The starting design is a nanobody modelled against small ribosomal subunit protein bS16 from Actinomycetota.

Target sequence: MSVKLRLTRVGKTKQPHYRIVAADTRSARDGRFLEIVGNYHPQSEPSALTVDNEKAMKWLKQGALPSDRVKKLLEISGVWAEFTASKKSK

Starting nanobody: QVQLVESGGGLVQAGGSLRLSCAASGFTGIIYYIAWYRQAPGKEREWVAAIYSSNGSLKYADSVKGRFTISRDNAKNTVYLQMNSLKPEDTAVYYCYVGTMRPYWGQGTQVTVSA

Predicted structure:
Amino acid sequence: MSVKLRLTRVGKTKQPHYRIVAADTRSARDGRFLEIVGNYHPQSEPSALTVDNEKAMKWLKQGALPSDRVKKLLEISGVWAEFTASKKSK
Amino acid sequence: QVQLVESGGGLVQAGGSLRLSCAASGFTGIIYYIAWYRQAPGKEREWVAAIYSSNGSLKYADSVKGRFTISRDNAKNTVYLQMNSLKPEDTAVYYCYVGTMRPYWGQGTQVTVSA
Repeated sequence: MSVKLRLTRVGKTKQPHYRIVAADTRSARDGRFLEIVGNYHPQSEPSALTVDNEKAMKWLKQGALPSDRVKKLLEISGVWAEFTASKKSK
Repeated sequence: QVQLVESGGGLVQAGGSLRLSCAASGFTGIIYYIAWYRQAPGKEREWVAAIYSSNGSLKYADSVKGRFTISRDNAKNTVYLQMNSLKPEDTAVYYCYVGTMRPYWGQGTQVTVSA
């Protein structure tokens, strides 16, 4: 099973909110995901991001590939740096 | 204006201790993550320790676990790295990093550990 980390839109048209989700690469982009690992509200003031570090790390260690947008969010939250460091220590 | 000011570096003998400080000011957004990195001459920048703001979790690179402690004084907007049992391989420039929507790096502070 191949997993990706991507954004799924859930907010109103003028106030988009996103979930960061782990999803099977073969699944349609709508509706089906394995787990919610965070939330992103780009239009709140200030912009708001929540990442469940343990869940995100779990999927990354299993080989999940983040989209470019999710990778930037994981860099901001610190999870990407921790993940990268864990690979080097092995 | 955002500023990150590192201090506390210096020359110390192996087995010694240093405490690094990173004083942060001018941040208006949410801080998600605060970390220390280091870079030795000729090497890539290496992640050392971090605080996740969401849950207060502290994380360390395996090379420093049990010797280094990261901590935070919210009243002073300052993050510390207590470095004990220093080894020559800890010699590097240490950088403070603050994870916001526009991440910031400090200027770095030199730590040199002599045998």

Numbering is sequential along each chain, not an antibody scheme. Every structure and binding effect here is a computed prediction, untested in the laboratory.

The binder's CDR1 loop lies against the target from P46 to L49 and from I76 to G78. In CDR2, Y52 rests on target N53, G78 and their neighbours, while M101 in CDR3 meets target Y40, S47 and L49. The framework joins in: W47 packs against target E82 and A85, and E44 forms a salt bridge with target K88. This design is the current lead, and each step mutates the lead of the moment.

## Step 1: Positions 32, 52 and 100

What do Y32->E, Y52->F and T100->L do? Predicted binding is about unchanged, so the lead stays. E32 trades the tyrosine's backbone hydrogen bonds with target S47 and L49 for one with V51. F52 loses both hydrogen bonds, to target G78 and E82, but keeps most of the packing, and L100 only grazes the target. New contacts, including binder Y37 with target A81, may offset the losses.

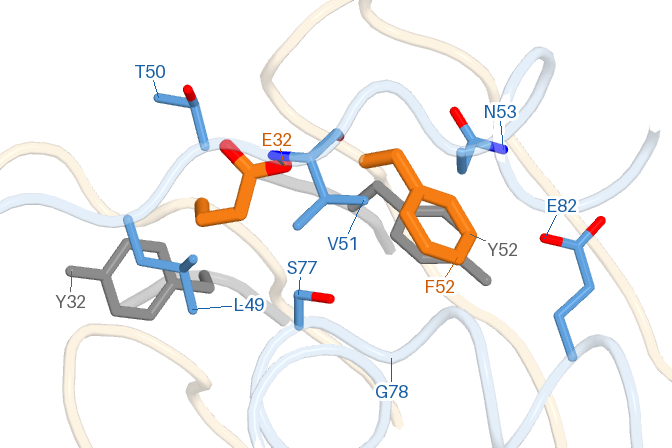
Y52->F and Y32->E near target L49, V51 and E82, with old side chains gray, new ones orange and target residues blue. Each close-up shows one of several predicted models, with close polar atoms joined by dashes; the description keeps to bonds found in a majority of the models.

## Step 2: Positions 32, 52 and 54

How about Y32->L, Y52->F and S54->I? The variant is far less likely to bind, by the model, and has no reliable pose. Neither L32 nor F52 has a hydrogen-bonding side chain, and I54 adds bulk near target V51 and N53. Since F52 was tolerated in step 1, suspicion falls on the other two or the combination.

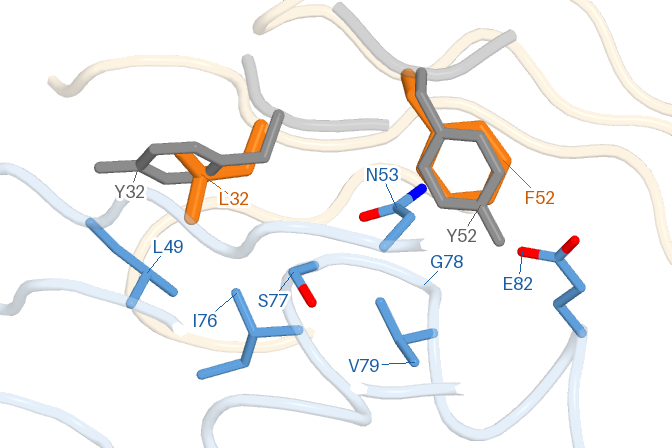
Y52->F and Y32->L beside target L49, I76 and E82.

## Step 3: Positions 33, 100 and 101

What follows from Y33->H, T100->L and M101->L? This is a much poorer predicted binder, with uncertain placement. Y33 lay on target S77 and G78, and M101 reached target Y40. Shorter replacements may fit differently, but no single mutation can be blamed.

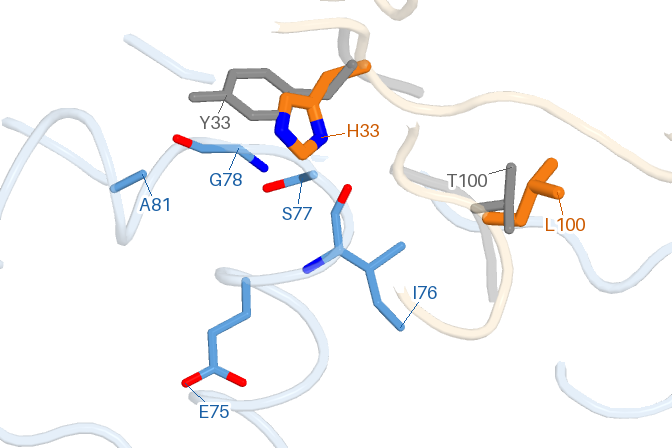
Y33->H and T100->L near target I76, S77 and G78.

## Step 4: Positions 33 and 52

Do Y33->P and Y52->K suit the site? The design is predicted to bind far worse, and the model cannot settle on a pose. Both rings that covered target G78 are gone. Proline also constrains the backbone, and lysine lacks a flat packing face.

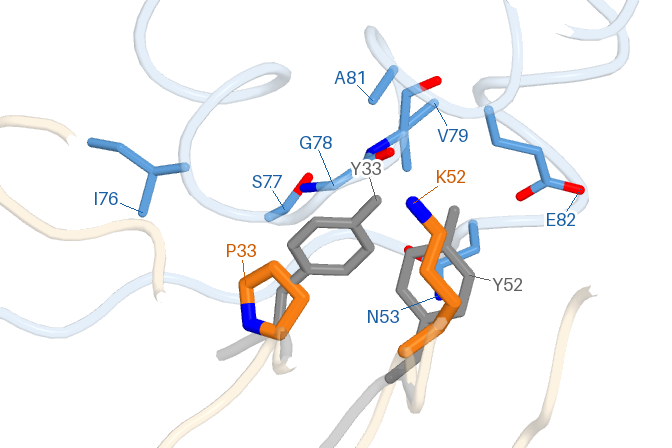
Y52->K and Y33->P overlaid on the earlier pose, near target N53, G78 and E82.

## Step 5: Positions 55 and 100

What comes of N55->D and T100->S? The result is expected to be a weaker binder, without a dependable pose. The original residues only brushed target N53 and I76, respectively, so their contacts explain little.

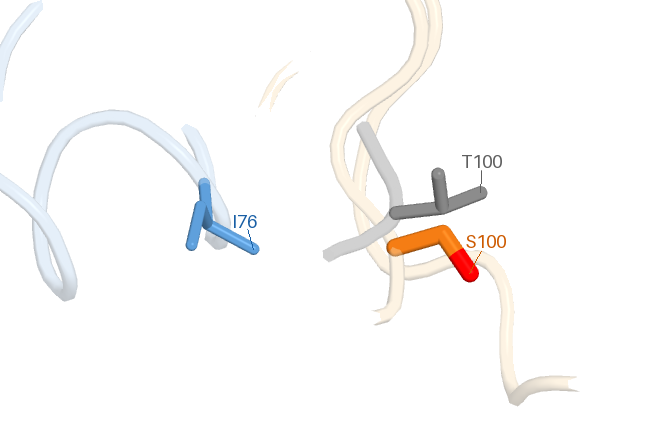
T100->S beside target I76.

## Step 6: Positions 33, 97 and 101

Where do Y33->N, Y97->H and M101->Q take the design? It is far more likely to bind, by the model, and becomes the current lead with all three mutations. N33 still packs on target S77 and G78, so a ring is unnecessary there. H97 makes no lasting contact, and Q101 gives up the methionine's packing. Binder N55 gains a hydrogen bond to target N53, while Y32 loses one to target L49. These contacts do not readily explain so large a gain.

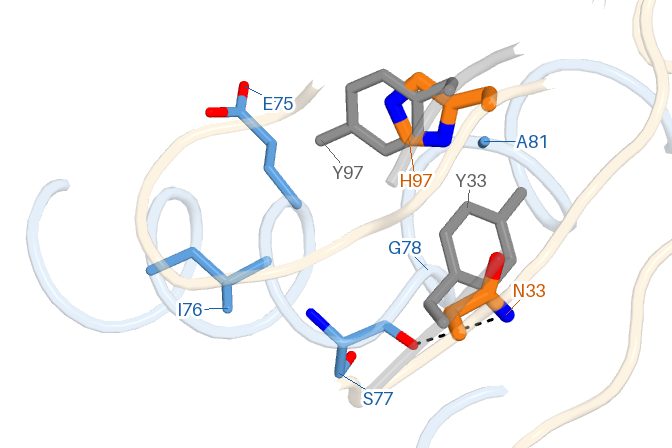
Y33->N and Y97->H near target E75, S77 and G78.

## Step 7: Positions 100 and 101

What happens with T100->S and Q101->H? Predicted binding is worse than the current lead's. S100 skims target I76 as threonine did, while H101 loses the glutamine's faint contact with target S47 and I76. Such small differences leave the cause unclear.

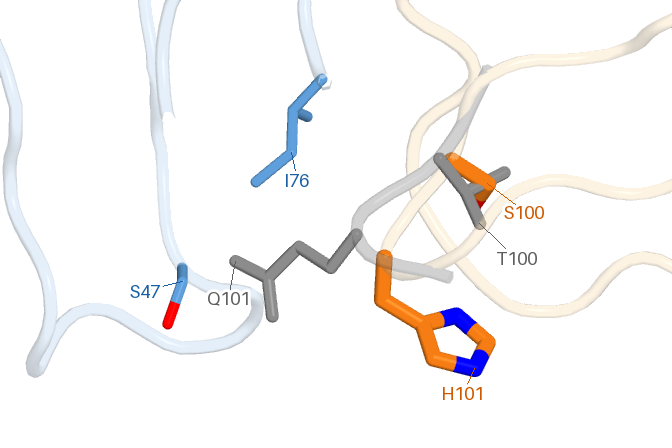
Q101->H and T100->S near target S47 and I76.

## Step 8: Positions 32, 33 and 99

How do Y32->S, N33->D and G99->L fare? They give a far poorer predicted binder that cannot be placed reliably. Serine removes the ring that met target L49, I76 and S77. Aspartate brings negative charge toward target S77 and G78, and leucine adds bulk near target I76. Any of these could contribute.

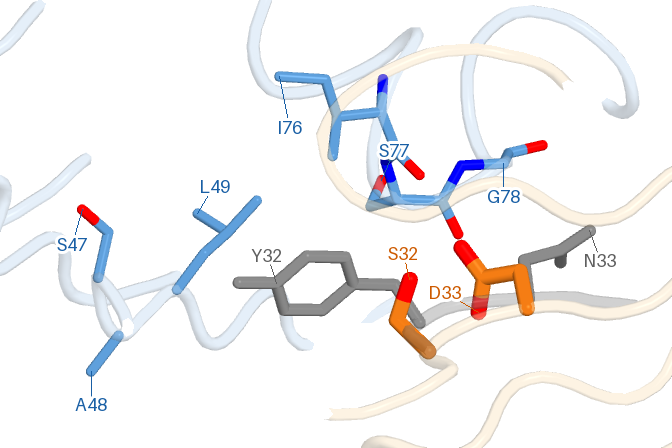
Y32->S and N33->D overlaid on the earlier pose, near target L49, I76 and G78.

## Step 9: Positions 52 and 57

And Y52->R with S57->I? A much weaker binder is expected, and its pose is uncertain. Arginine could in principle pair with target E82, but may not reproduce the ring's fit against target G78 and V79. Isoleucine puts a hydrophobic group near polar target N53 and E54.

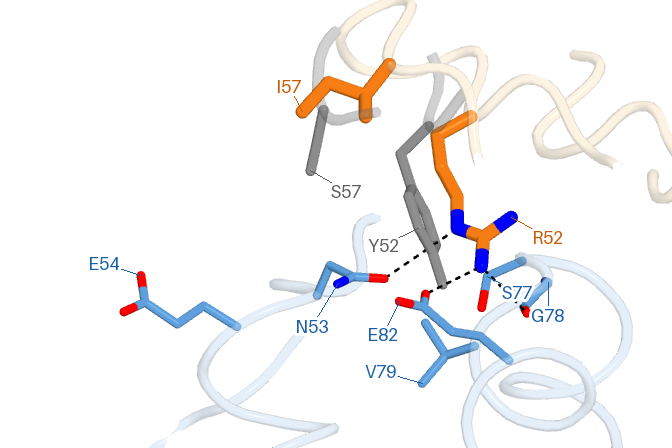
Y52->R and S57->I near target N53, E54 and E82.

## Step 10: Positions 32 and 33

What is the effect of Y32->W and N33->S? The variant is predicted to bind much worse, with no trustworthy pose. Tryptophan needs more room between target L49 and I76, while serine may be too short to preserve the contact with target S77 and G78.

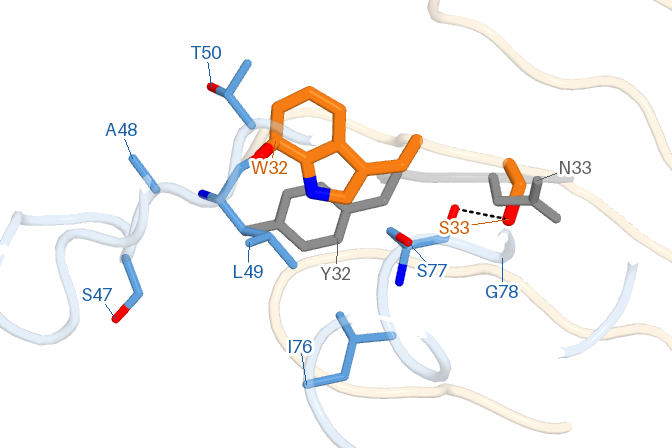
Y32->W and N33->S near target L49, I76 and S77.

## Step 11: Positions 30, 32 and 100

What do I30->P, Y32->W and T100->D bring? By the model, this design is less likely to bind, and its pose shifts. P30 loosens the contact with target P46. W32 leaves target L49, I76 and S77 to pack on S47 and T50 and hydrogen-bond to S47, while D100 bonds to the backbone of target A48. Binder N33 loses target G78, and E44 loses its salt bridge, which may outweigh the new bonds.

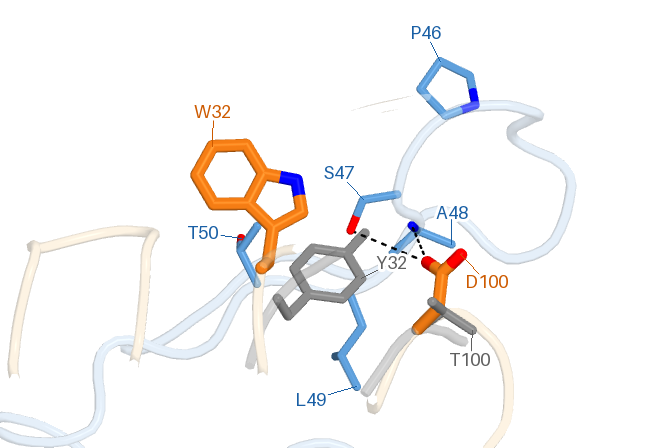
Y32->W and T100->D near target S47, A48 and T50, with the old binder overlaid on the new pose.

## Step 12: Positions 32, 33 and 52

How does the design respond to Y32->N, N33->G and Y52->L? It is a far poorer predicted binder, and no clear pose emerges. All three side chains shrink, plausibly leaving too little against target I76 to V79. Leucine also cannot make the hydrogen bonds of Y52.

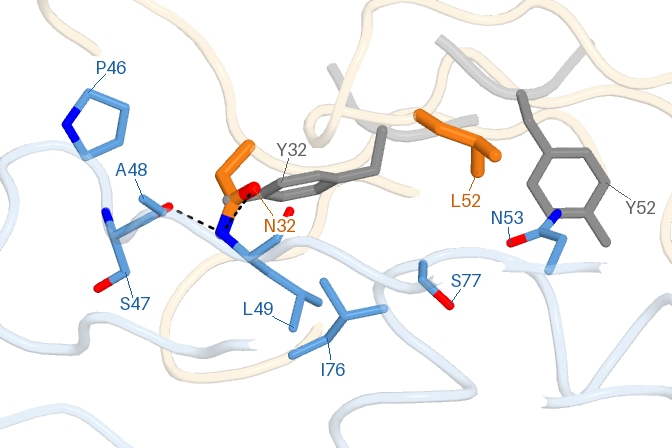
Y52->L and Y32->N near target L49, N53 and I76.

## Step 13: Positions 30 and 32

Is there room for I30->W and Y32->R? The model rates binding much less likely and leaves the pose unresolved. Tryptophan may crowd target P46, and arginine brings a long, charged side chain toward hydrophobic target L49 and I76.

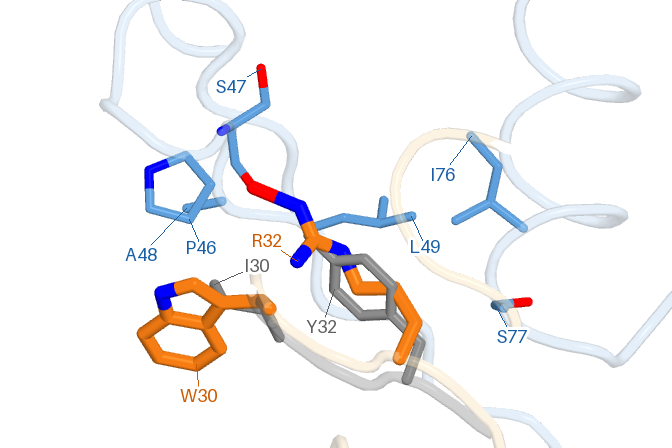
Y32->R and I30->W near target P46, L49 and I76.

## Step 14: Positions 33 and 100

What about N33->Q and T100->F? Expect a far weaker binder, with no settled placement. Both add bulk beside target I76 to G78. Crowding is possible, although the larger tyrosine once fitted at position 33, so size alone is an incomplete explanation.

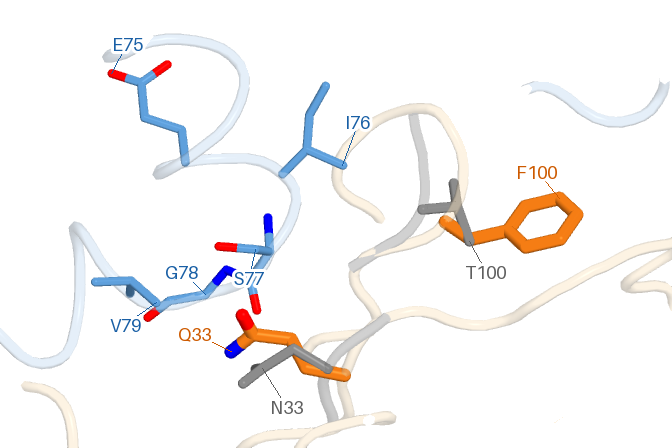
N33->Q and T100->F overlaid on the earlier pose, near target I76, S77 and G78.

## Step 15: Positions 32 and 99

What results from Y32->N and G99->R? The design is predicted to bind better and becomes the current lead, keeping both mutations. N32 retains only the contact with target I76. Where glycine hardly reached the target, R99 packs along E75 and I76 and hydrogen-bonds to the E75 backbone. That added reach may outweigh repulsion from nearby target K72, though neither mutation is tested alone.

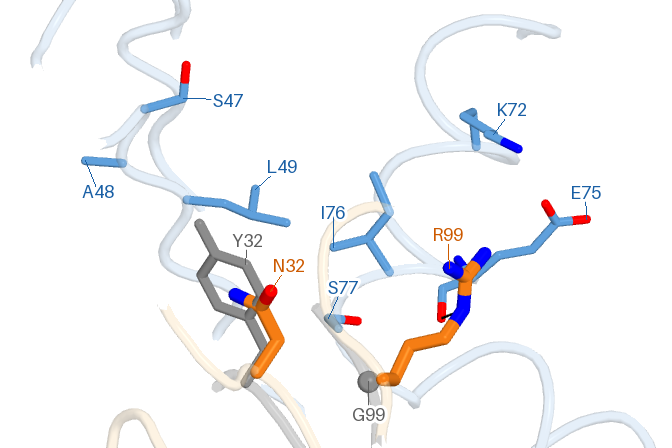
Y32->N and G99->R near target K72, E75 and I76.

## Step 16: Positions 32 and 99

How do N32->K and R99->S compare? This is a poorer predicted binder, so the lead stays. K32 adds packing and a backbone hydrogen bond at target L49. S99 avoids the charge conflict and bonds to the backbone of target I76, but loses the arginine's packing, which suggests that packing matters.

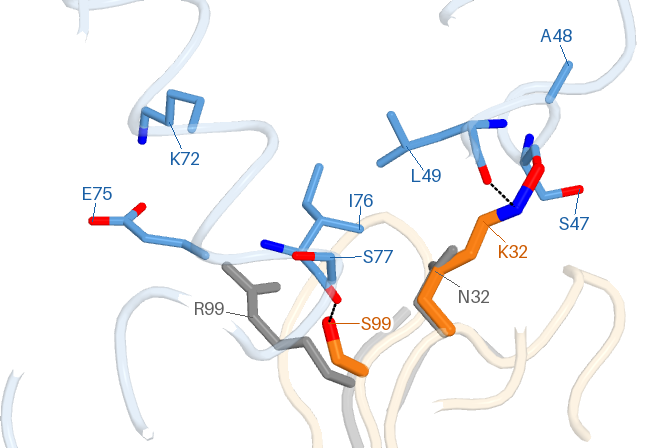
N32->K and R99->S near target L49, E75 and I76.

## What the target wants

The best design comes from step 15 and carries Y32->N, Y33->N, Y97->H, G99->R and M101->Q. It has a confidently modelled interface and is predicted to bind far better than the start.

Final nanobody: QVQLVESGGGLVQAGGSLRLSCAASGFTGIINNIAWYRQAPGKEREWVAAIYSSNGSLKYADSVKGRFTISRDNAKNTVYLQMNSLKPEDTAVYYCHVRTQRPYWGQGTQVTVSA

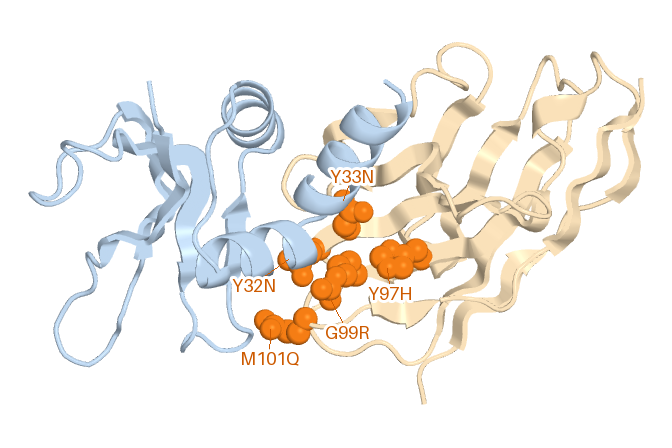
The final complex, with the target pale blue, the binder pale orange and mutated side chains as orange spheres.

The predictions favor covering the target from E75 to E82. Binder position 52 suits an aromatic ring: tyrosine hydrogen-bonds to target G78 and E82, and phenylalanine is tolerated in one combination. Asparagines at binder positions 32 and 33 meet target I76 to G78, and a long arginine at 99 lies along target E75 and I76.

Around that core, the favored binder keeps hydrophobic I30 on target P46, W47 on target A81, E82 and A85, and polar N55 and S57 bonded to target N53. Binder E44 and K59 pair with the opposite charges of target K88 and E54.

The predictions argue against non-aromatic residues at binder position 52, tryptophan at 32, and replacing I30, N33 or T100. These cautions are tentative, because every mutation is tested alongside others.